Mutations in a minibinder against the methanogen homoaconitase small subunit

The starting design was a helical minibinder of 64 residues that could not be placed reliably on its target, the small subunit of a methanogen homoaconitase. All structures and binding changes reported here were computed rather than measured.

Target sequence: MALRIEGKVWRFPDNIDTDLIIPGKYLRTTDLSVFAAHAMEGIDPDFAKKVGKGDIIVSGRNFGCGSSREQAPLALKHAGVGCVVAESFARIFFRNAINVGLPIMEASVGCRTGDHAIVDIEAGTVACNGRVYHGTKLPDFLVEILADGGLVAHRRKESR

Starting design: DEEEEEEIEKKINKAFYAFFDLPKFKGYSDEELNKALNKAIDKFEEENDIDENFEKFFEFLKKV

Co-folded model of the target and the binder:
């Protein structure tokens, strides 16, 4: 049940690259609060100040393209983003999001910024504006990693 | 192919767990392990596309 996310939608276009998610100038630190404070700064300078806990990014194709940056999903997660719904993800962003415990789903949904949505990662659904959209379900082992809050946390639980 | 994609993700996951078990990372925190993994991924991608070189990537992770 930990992977049901409810919040306000923030809609972004295709090809949101990792520089738009977290500009390179912030990558010289390991301070998660710095990443969170500048989440999505490349395309919406006010996003980190306005995003609410549990809010949902809805985007198009190739979300997270560009160079590999674990800081990108960390910035989103720690800013309070509950999940990202995109038509597709760059593979490394997809894996980095799961590895740090940021829920994601591949889906085409008609939600707009300001809409209220409910995302059920396990069921592969997005409910928005009286409609239910169906996305791609993650394999069970990836769902378990997300539910445990990330790859390393999940590995440690299995090792006990 | 959905079944093929799932098998690739399983292999990636196994390779990541093996990476975390390397003796040089003993005592690392969760944050330190994730940072080490992403540094290795970045280094491999400087010269290679992981999507076209999965087996080479898996071997690279064993030798970091």
């Amino acid at each position: 049940m930990a992977l049901r996310i409810e919040g306000k939608v923030w809609r972004f276009p295709d090809n949101i690259d990792t520089d738009l998610i977290i500009p390179g100038k912030y990558l010289r630190t390991t301070d998660l609060s710095v990443f969170a404070a500048h989440a999505m700064e490349g395309i919406d300078p006010d996003f980190a100040k306005k995003v609410g806990k549990g809010d949902i990014i809805v985007s198009g194709r190739n979300f997270g393209c560009g160079s590999s940056r674990e800081q990108a999903p960390l910035a989103l997660k720690h800013a309070g983003v509950g999940c990202v719904v995109a038509e597709s993800f760059a593979r490394i962003f997809f894996r980095n999001a799961i590895n740090v415990g940021l829920p994601i789903m591949e889906a085409s949904v008609g939600c707009r910024t300001g809409d209220h949505a409910i995302v059920d990662i396990e069921a592969g659904t997005v409910a928005c504006n009286g409609r239910v959209y169906h996305g791609t379900k993650l394999p069970d082992f990836l769902v378990e990693i997300l539910a445990d809050g990330g790859l390393v946390a999940h590995r440690r639980k299995e090792s006990r | 192919d959905e079944e093929e994609e799932e098998e690739i993700e399983k292999k990636i996951n196994k390779a990541f767990y093996a990476f975390f078990d390397l003796p040089k990372f003993k005592g690392y925190s969760d944050e330190e392990l994730n940072k080490a993994l992403n540094k290795a991924i970045d280094k491999f991608e400087e010269e290679n596309d992981i999507d076209e070189n999965f087996e080479k990537f898996f071997e690279f992770l064993k030798k970091v």

Each trial mutated the best design so far, called the reference, and was compared with it.

In trial 1, N13Q in helix 1 and F54D in helix 3 together lowered predicted affinity. The first lengthened an amide side chain and the second replaced an aromatic ring with an acid, but without a dependable pose no contact explained the result.

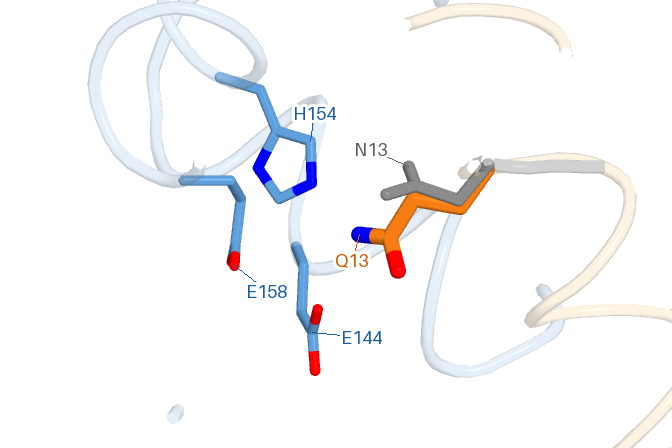
N13Q with the old binder laid onto the new pose, showing the old side chain in gray, the new in orange and target Glu144, His154 and Glu158 in blue. The close-ups each come from a single predicted structure, whose polar contacts are dashed; the text counts only contacts that most of the models share.

In trial 2, modelled binding by the F16M variant trailed that of the reference. A flexible thioether replaced a rigid ring in helix 1, and the binder's placement remained uncertain.

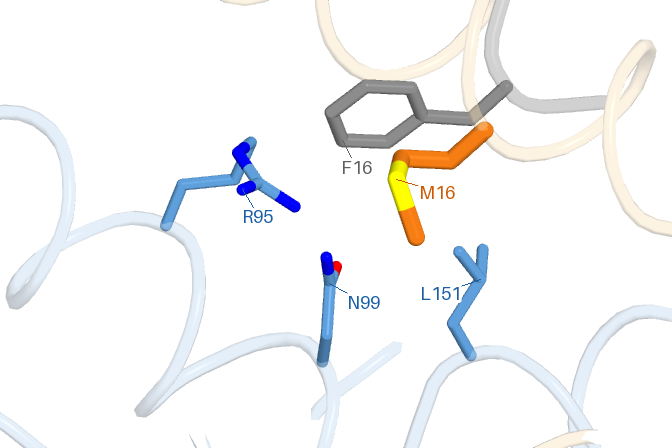
F16M with target Arg95, Asn99 and Leu151.

Trial 3, E9L, gave what was predicted to be a worse binder. Helix 1 lost a negative charge, though no partner could be assigned to either side chain.

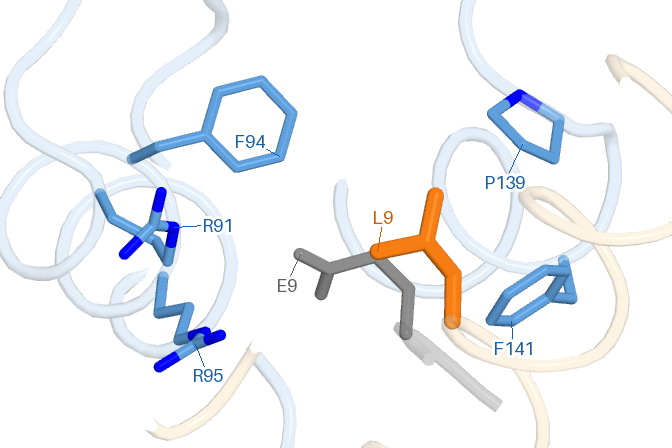
E9L with target Arg91, Phe94 and Arg95.

As a result of D21A in trial 4, computed affinity fell. Alanine removed another helix 1 carboxylate, again with no trustworthy interface to interpret.

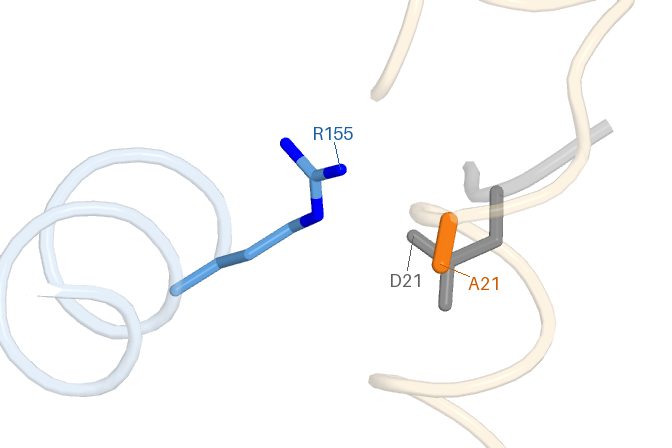
D21A with target Arg155.

Trial 5 combined E9L and D21N with the loop mutation D51E, and predicted binding fell short of the reference. Two acids were removed and a third lengthened, with the pose still unresolved. The starting design remained the reference.

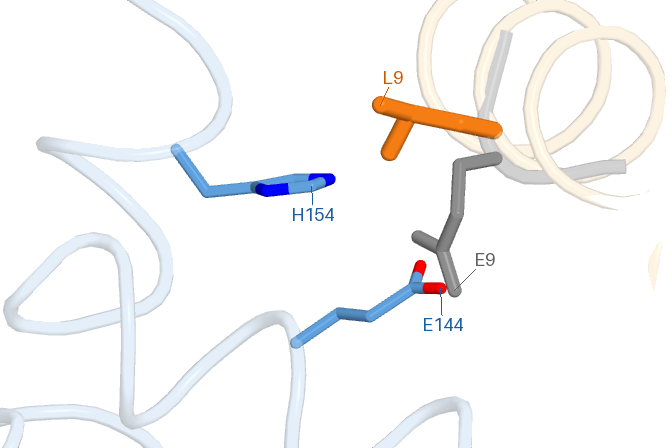
E9L with target Glu144 and His154, the old binder laid onto the new pose.

Trial 6 paired E5R and N13F in helix 1, yielding a design expected to bind better, which became the reference. A defined pose emerged, with binder Phe13 against target Arg95, Ile98, Phe141, Leu142 and Ile145. Binder Arg5 lay near the like charges of target Arg91 and Arg95. Covering a largely hydrophobic patch with a ring seemed the likelier benefit, although neither mutation was tested alone.

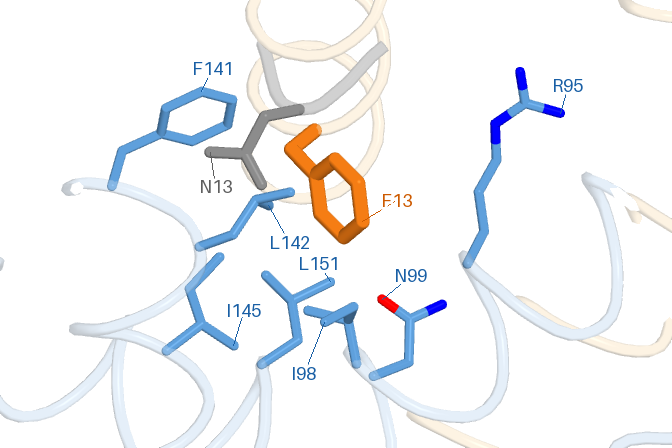
N13F with target Arg95, Ile98, Phe141, Leu142 and Ile145.

With D21E in trial 7, predicted affinity was essentially unchanged, and the mutation was not kept. Both acids formed a salt bridge with target Arg155, suggesting that the pairing tolerated extra length. Elsewhere, binder Phe13 reached target Leu151, while binder Tyr17 lost its packing against target His154.

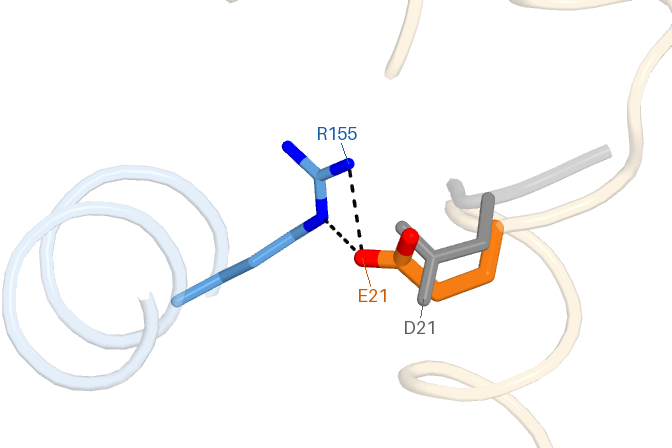
D21E with target Arg155.

In trial 8, modelled binding by the E6L variant surpassed that of the reference, and the mutation was carried forward. This helix 1 position rested on target Pro139 before and after, and leucine plausibly suited the nonpolar ring better. Binder Arg5 also moved away from target Arg95 and formed a salt bridge with target Glu106. Against this, binder Glu2 approached that same acid, and binder Glu9 lost a salt bridge with target Arg91.

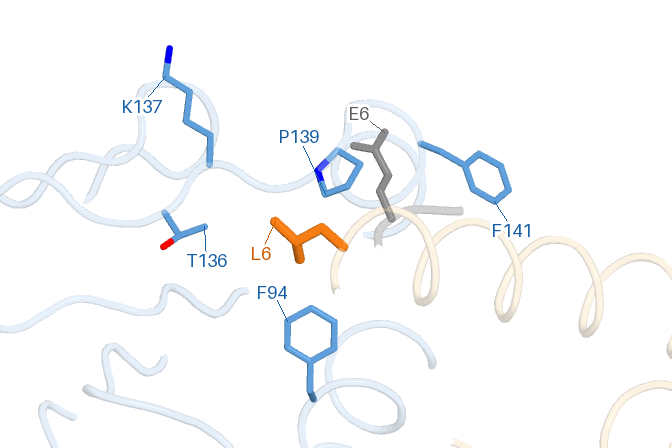
E6L with target Phe94, Thr136, Pro139 and Phe141.

Trial 9, E9I with D42T, was predicted to give a far worse binder. Binder Glu9 had lain against target Phe94 and Arg95, forming a salt bridge with the latter, whereas Ile9 touched only target Leu142. Position 42 in helix 2 merely grazed target Ser68 in both designs. The lost Glu9 interactions were the likelier cause, even though binder Glu45 took up a salt bridge with target Arg95.

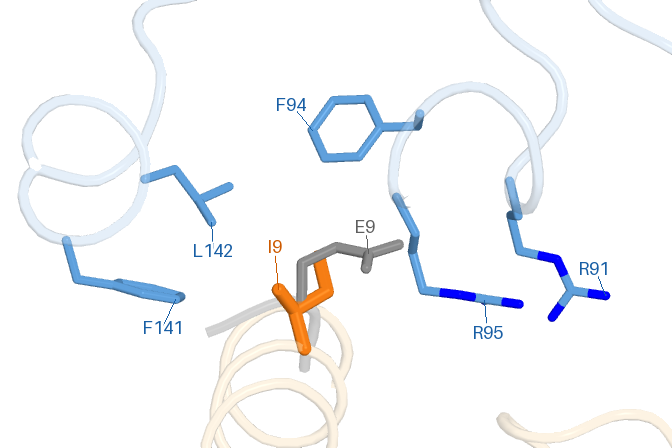
E9I with target Phe94, Arg95 and Leu142.

In trial 10, F20Y reduced computed affinity. Both rings, on helix 1, contacted target Leu151, Val152 and Arg155, and the variant added a backbone hydrogen bond to Arg155. These contacts did not explain the loss, though a hydroxyl may have been costly beside the aliphatic side chains.

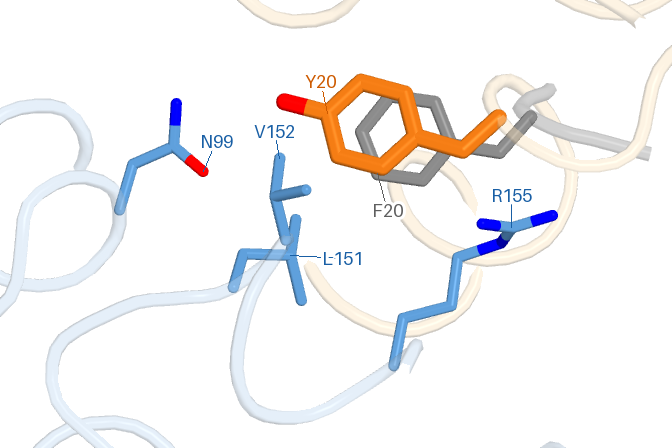
F20Y with target Leu151, Val152 and Arg155.

Trial 11 introduced E9M, I12K and F20Q in helix 1, and predicted binding lagged far behind the reference. The variant had no reliable pose. Previously, binder Glu9 and Ile12 had both engaged target Arg95, while binder Phe20 covered target Leu151 and Val152. Removing an acid, adding a positive charge near arginine and making a hydrophobic contact polar could each have contributed.

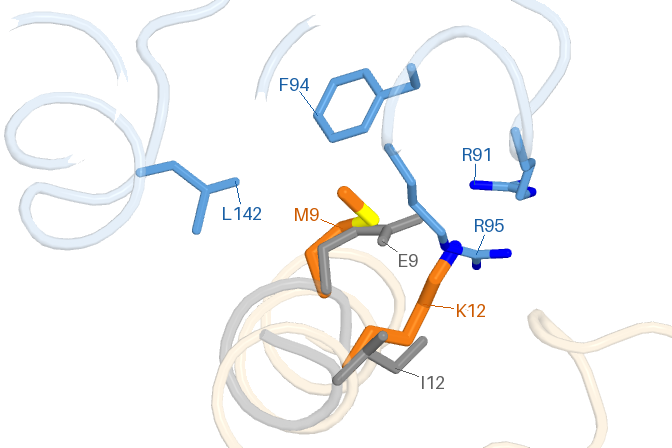
E9M and I12K with target Arg91, Phe94, Arg95 and Leu142, the variant laid onto the earlier design's pose.

Trial 12, I12V with Y17H, produced a design expected to bind far worse. Binder Val12 kept the contact with target Arg95. Binder His17 still met target Phe141, Leu151 and Arg155, but lacked the tyrosine's contact with target His154 and its hydrogen bonds to that residue and the Arg155 backbone. A smaller, more polar ring may have covered this surface poorly, although the shorter valine could have shared responsibility.

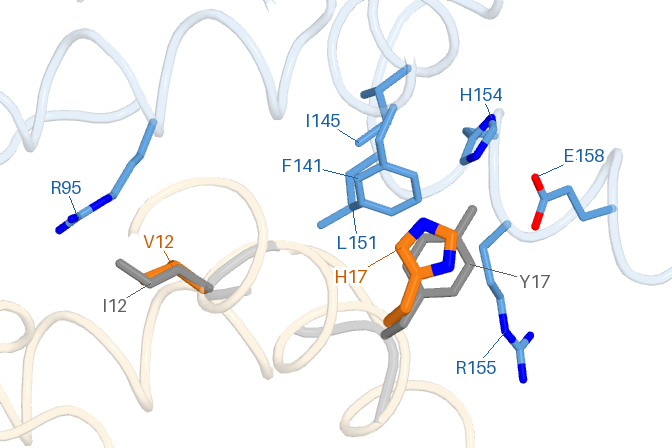
Y17H and I12V with target Arg95, Phe141, Leu151, His154 and Arg155.

As a result of F13L and Y17Q in trial 13, predicted affinity dropped sharply. The binder could no longer be placed with confidence. Its two rings had shared target Phe141 and Leu151, so shrinking one side chain while making the other more polar probably disrupted the hydrophobic center of the interface.

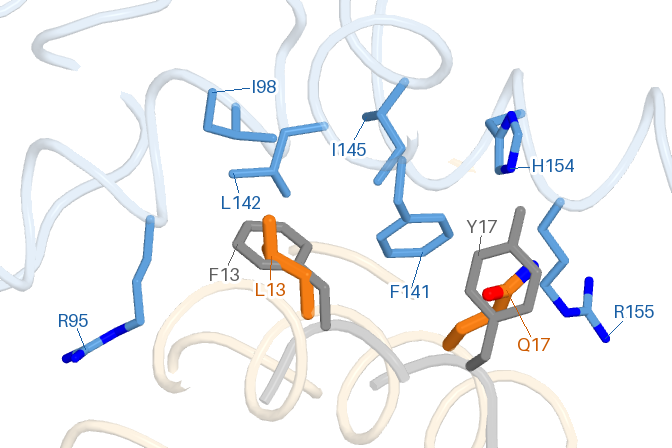
F13L and Y17Q with target Ile98, Phe141, Leu142, Ile145 and His154.

In trial 14, modelled binding with F13M and D21N exceeded that of the reference, and both mutations were kept. Binder Met13 retained all the ring's partners except target Leu151, and Asn21 hydrogen-bonded to target Arg155 in place of the salt bridge. Binder Lys10 gained contact with target Leu142, while binder Tyr17 left target Phe141. Flexible methionine apparently fitted the patch, but the contacts offered no clear reason for the gain.

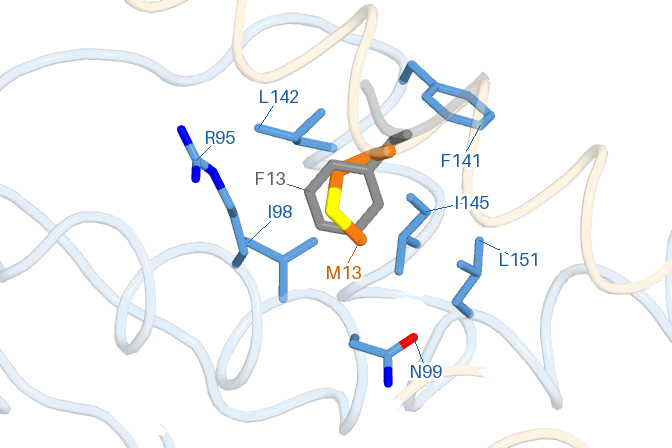
F13M with target Ile98, Phe141, Leu142, Ile145 and Leu151.

Trial 15, E9L with M13F, was computed to be a far worse binder. Binder Phe13 regained target Leu151, and Leu9 stayed against target Phe94 and Arg95 without the salt bridge. New bridges from binder Glu45 and Asp49 to target Arg95 and Arg91, respectively, did not rescue the design. Since E9L alone had been unfavorable in trial 3, the missing charge probably contributed.

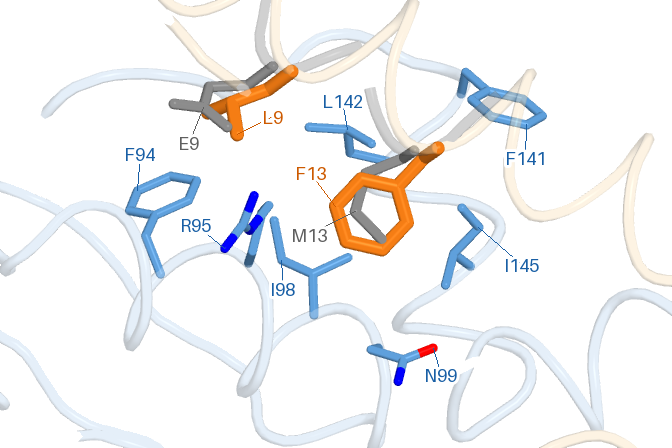
M13F and E9L with target Phe94, Arg95, Ile98 and Phe141.

In trial 16, K10A, F16M and D51E caused a large loss of predicted affinity. Binder Ala10 touched target Pro139 instead of Phe141, and Met16 only brushed target Leu151, where the ring had packed. In the binder loop, Glu51 kept the salt bridge to target Arg91 but lost the one to Arg95. The effects could not be separated, though F16M had also fared poorly alone.

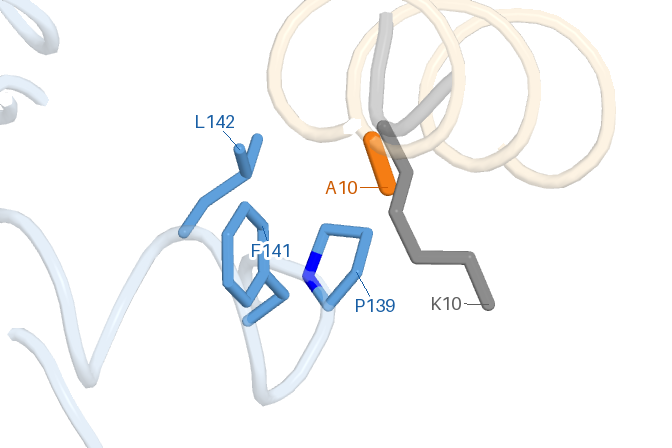
K10A with target Pro139, Phe141 and Leu142.

Trial 17 combined M13F, Y17L and F20L, and predicted binding surpassed the reference, so all three were adopted. Binder Phe13 occupied the same hydrophobic patch, while contact with target Asn99 passed to binder Phe16. Binder Leu17 exchanged target His154 for Phe141, and Leu20 gave up target Val152, with both retaining target Leu151 and Arg155. No single mutation could be credited, but the result suggested that positions 17 and 20 needed nonpolar character more than aromatic rings.

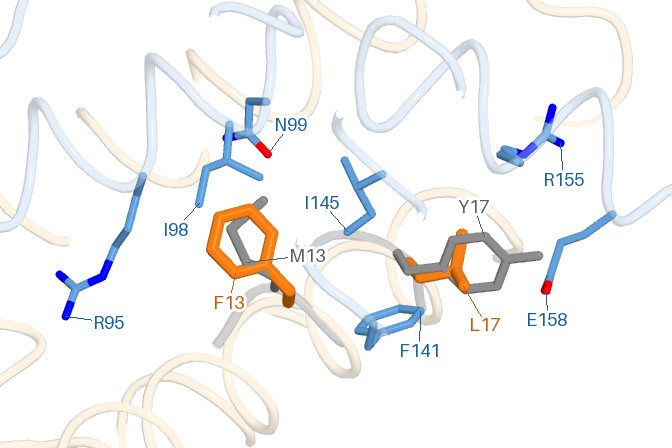
M13F and Y17L with target Ile98, Phe141, Ile145 and Arg155.

Trial 18, D30Y in helix 2, gave a design expected to bind worse. Binder Tyr30 kept the contact with target Val152 but replaced a salt bridge to target Arg156 with packing and a hydrogen bond. The charge pair was probably worth more than the added surface.

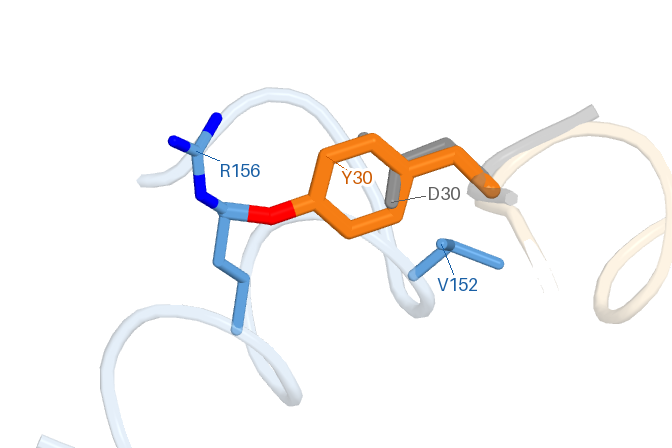
D30Y with target Val152 and Arg156.

The best design overall came from trial 17 and carried E5R, E6L, N13F, Y17L, F20L and D21N. It had a confidently modelled interface and was predicted to bind far better than the start.

Final design: DEEERLEIEKKIFKAFLAFLNLPKFKGYSDEELNKALNKAIDKFEEENDIDENFEKFFEFLKKV

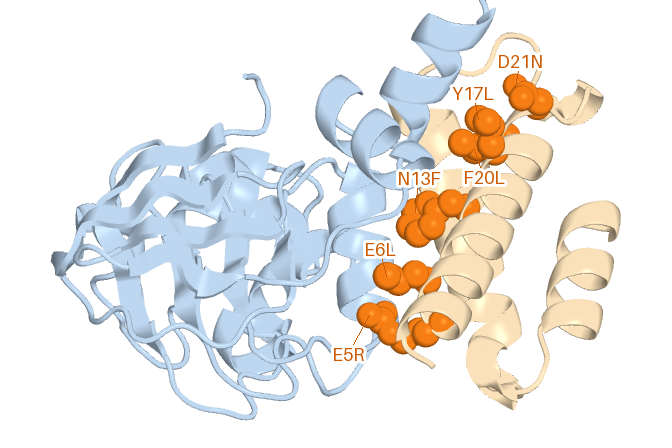
The final complex, with the target in pale blue, the binder in pale orange and side chains that differ from the start as orange spheres.

The predictions favored an interface carried by a nonpolar face of binder helix 1. At its center, position 13 suited phenylalanine or methionine against target Ile98, Phe141, Leu142 and Ile145. Binder Phe16, Leu17 and Leu20 gathered around target Leu151, and binder Leu6 covered target Pro139. Around this face, the predictions favored acids opposite arginines, with binder Glu9 and Asp51 at target Arg95 and binder Asp30 at target Arg156, while position 21 accepted an acid or an amide at target Arg155. They disfavored hydrophobic residues at position 9, methionine at 16, tyrosine at 20 or 30, and alanine at 21. On the evidence of combined mutations only, they also argued against lysine at 12, histidine or glutamine at 17, and glutamine at 20.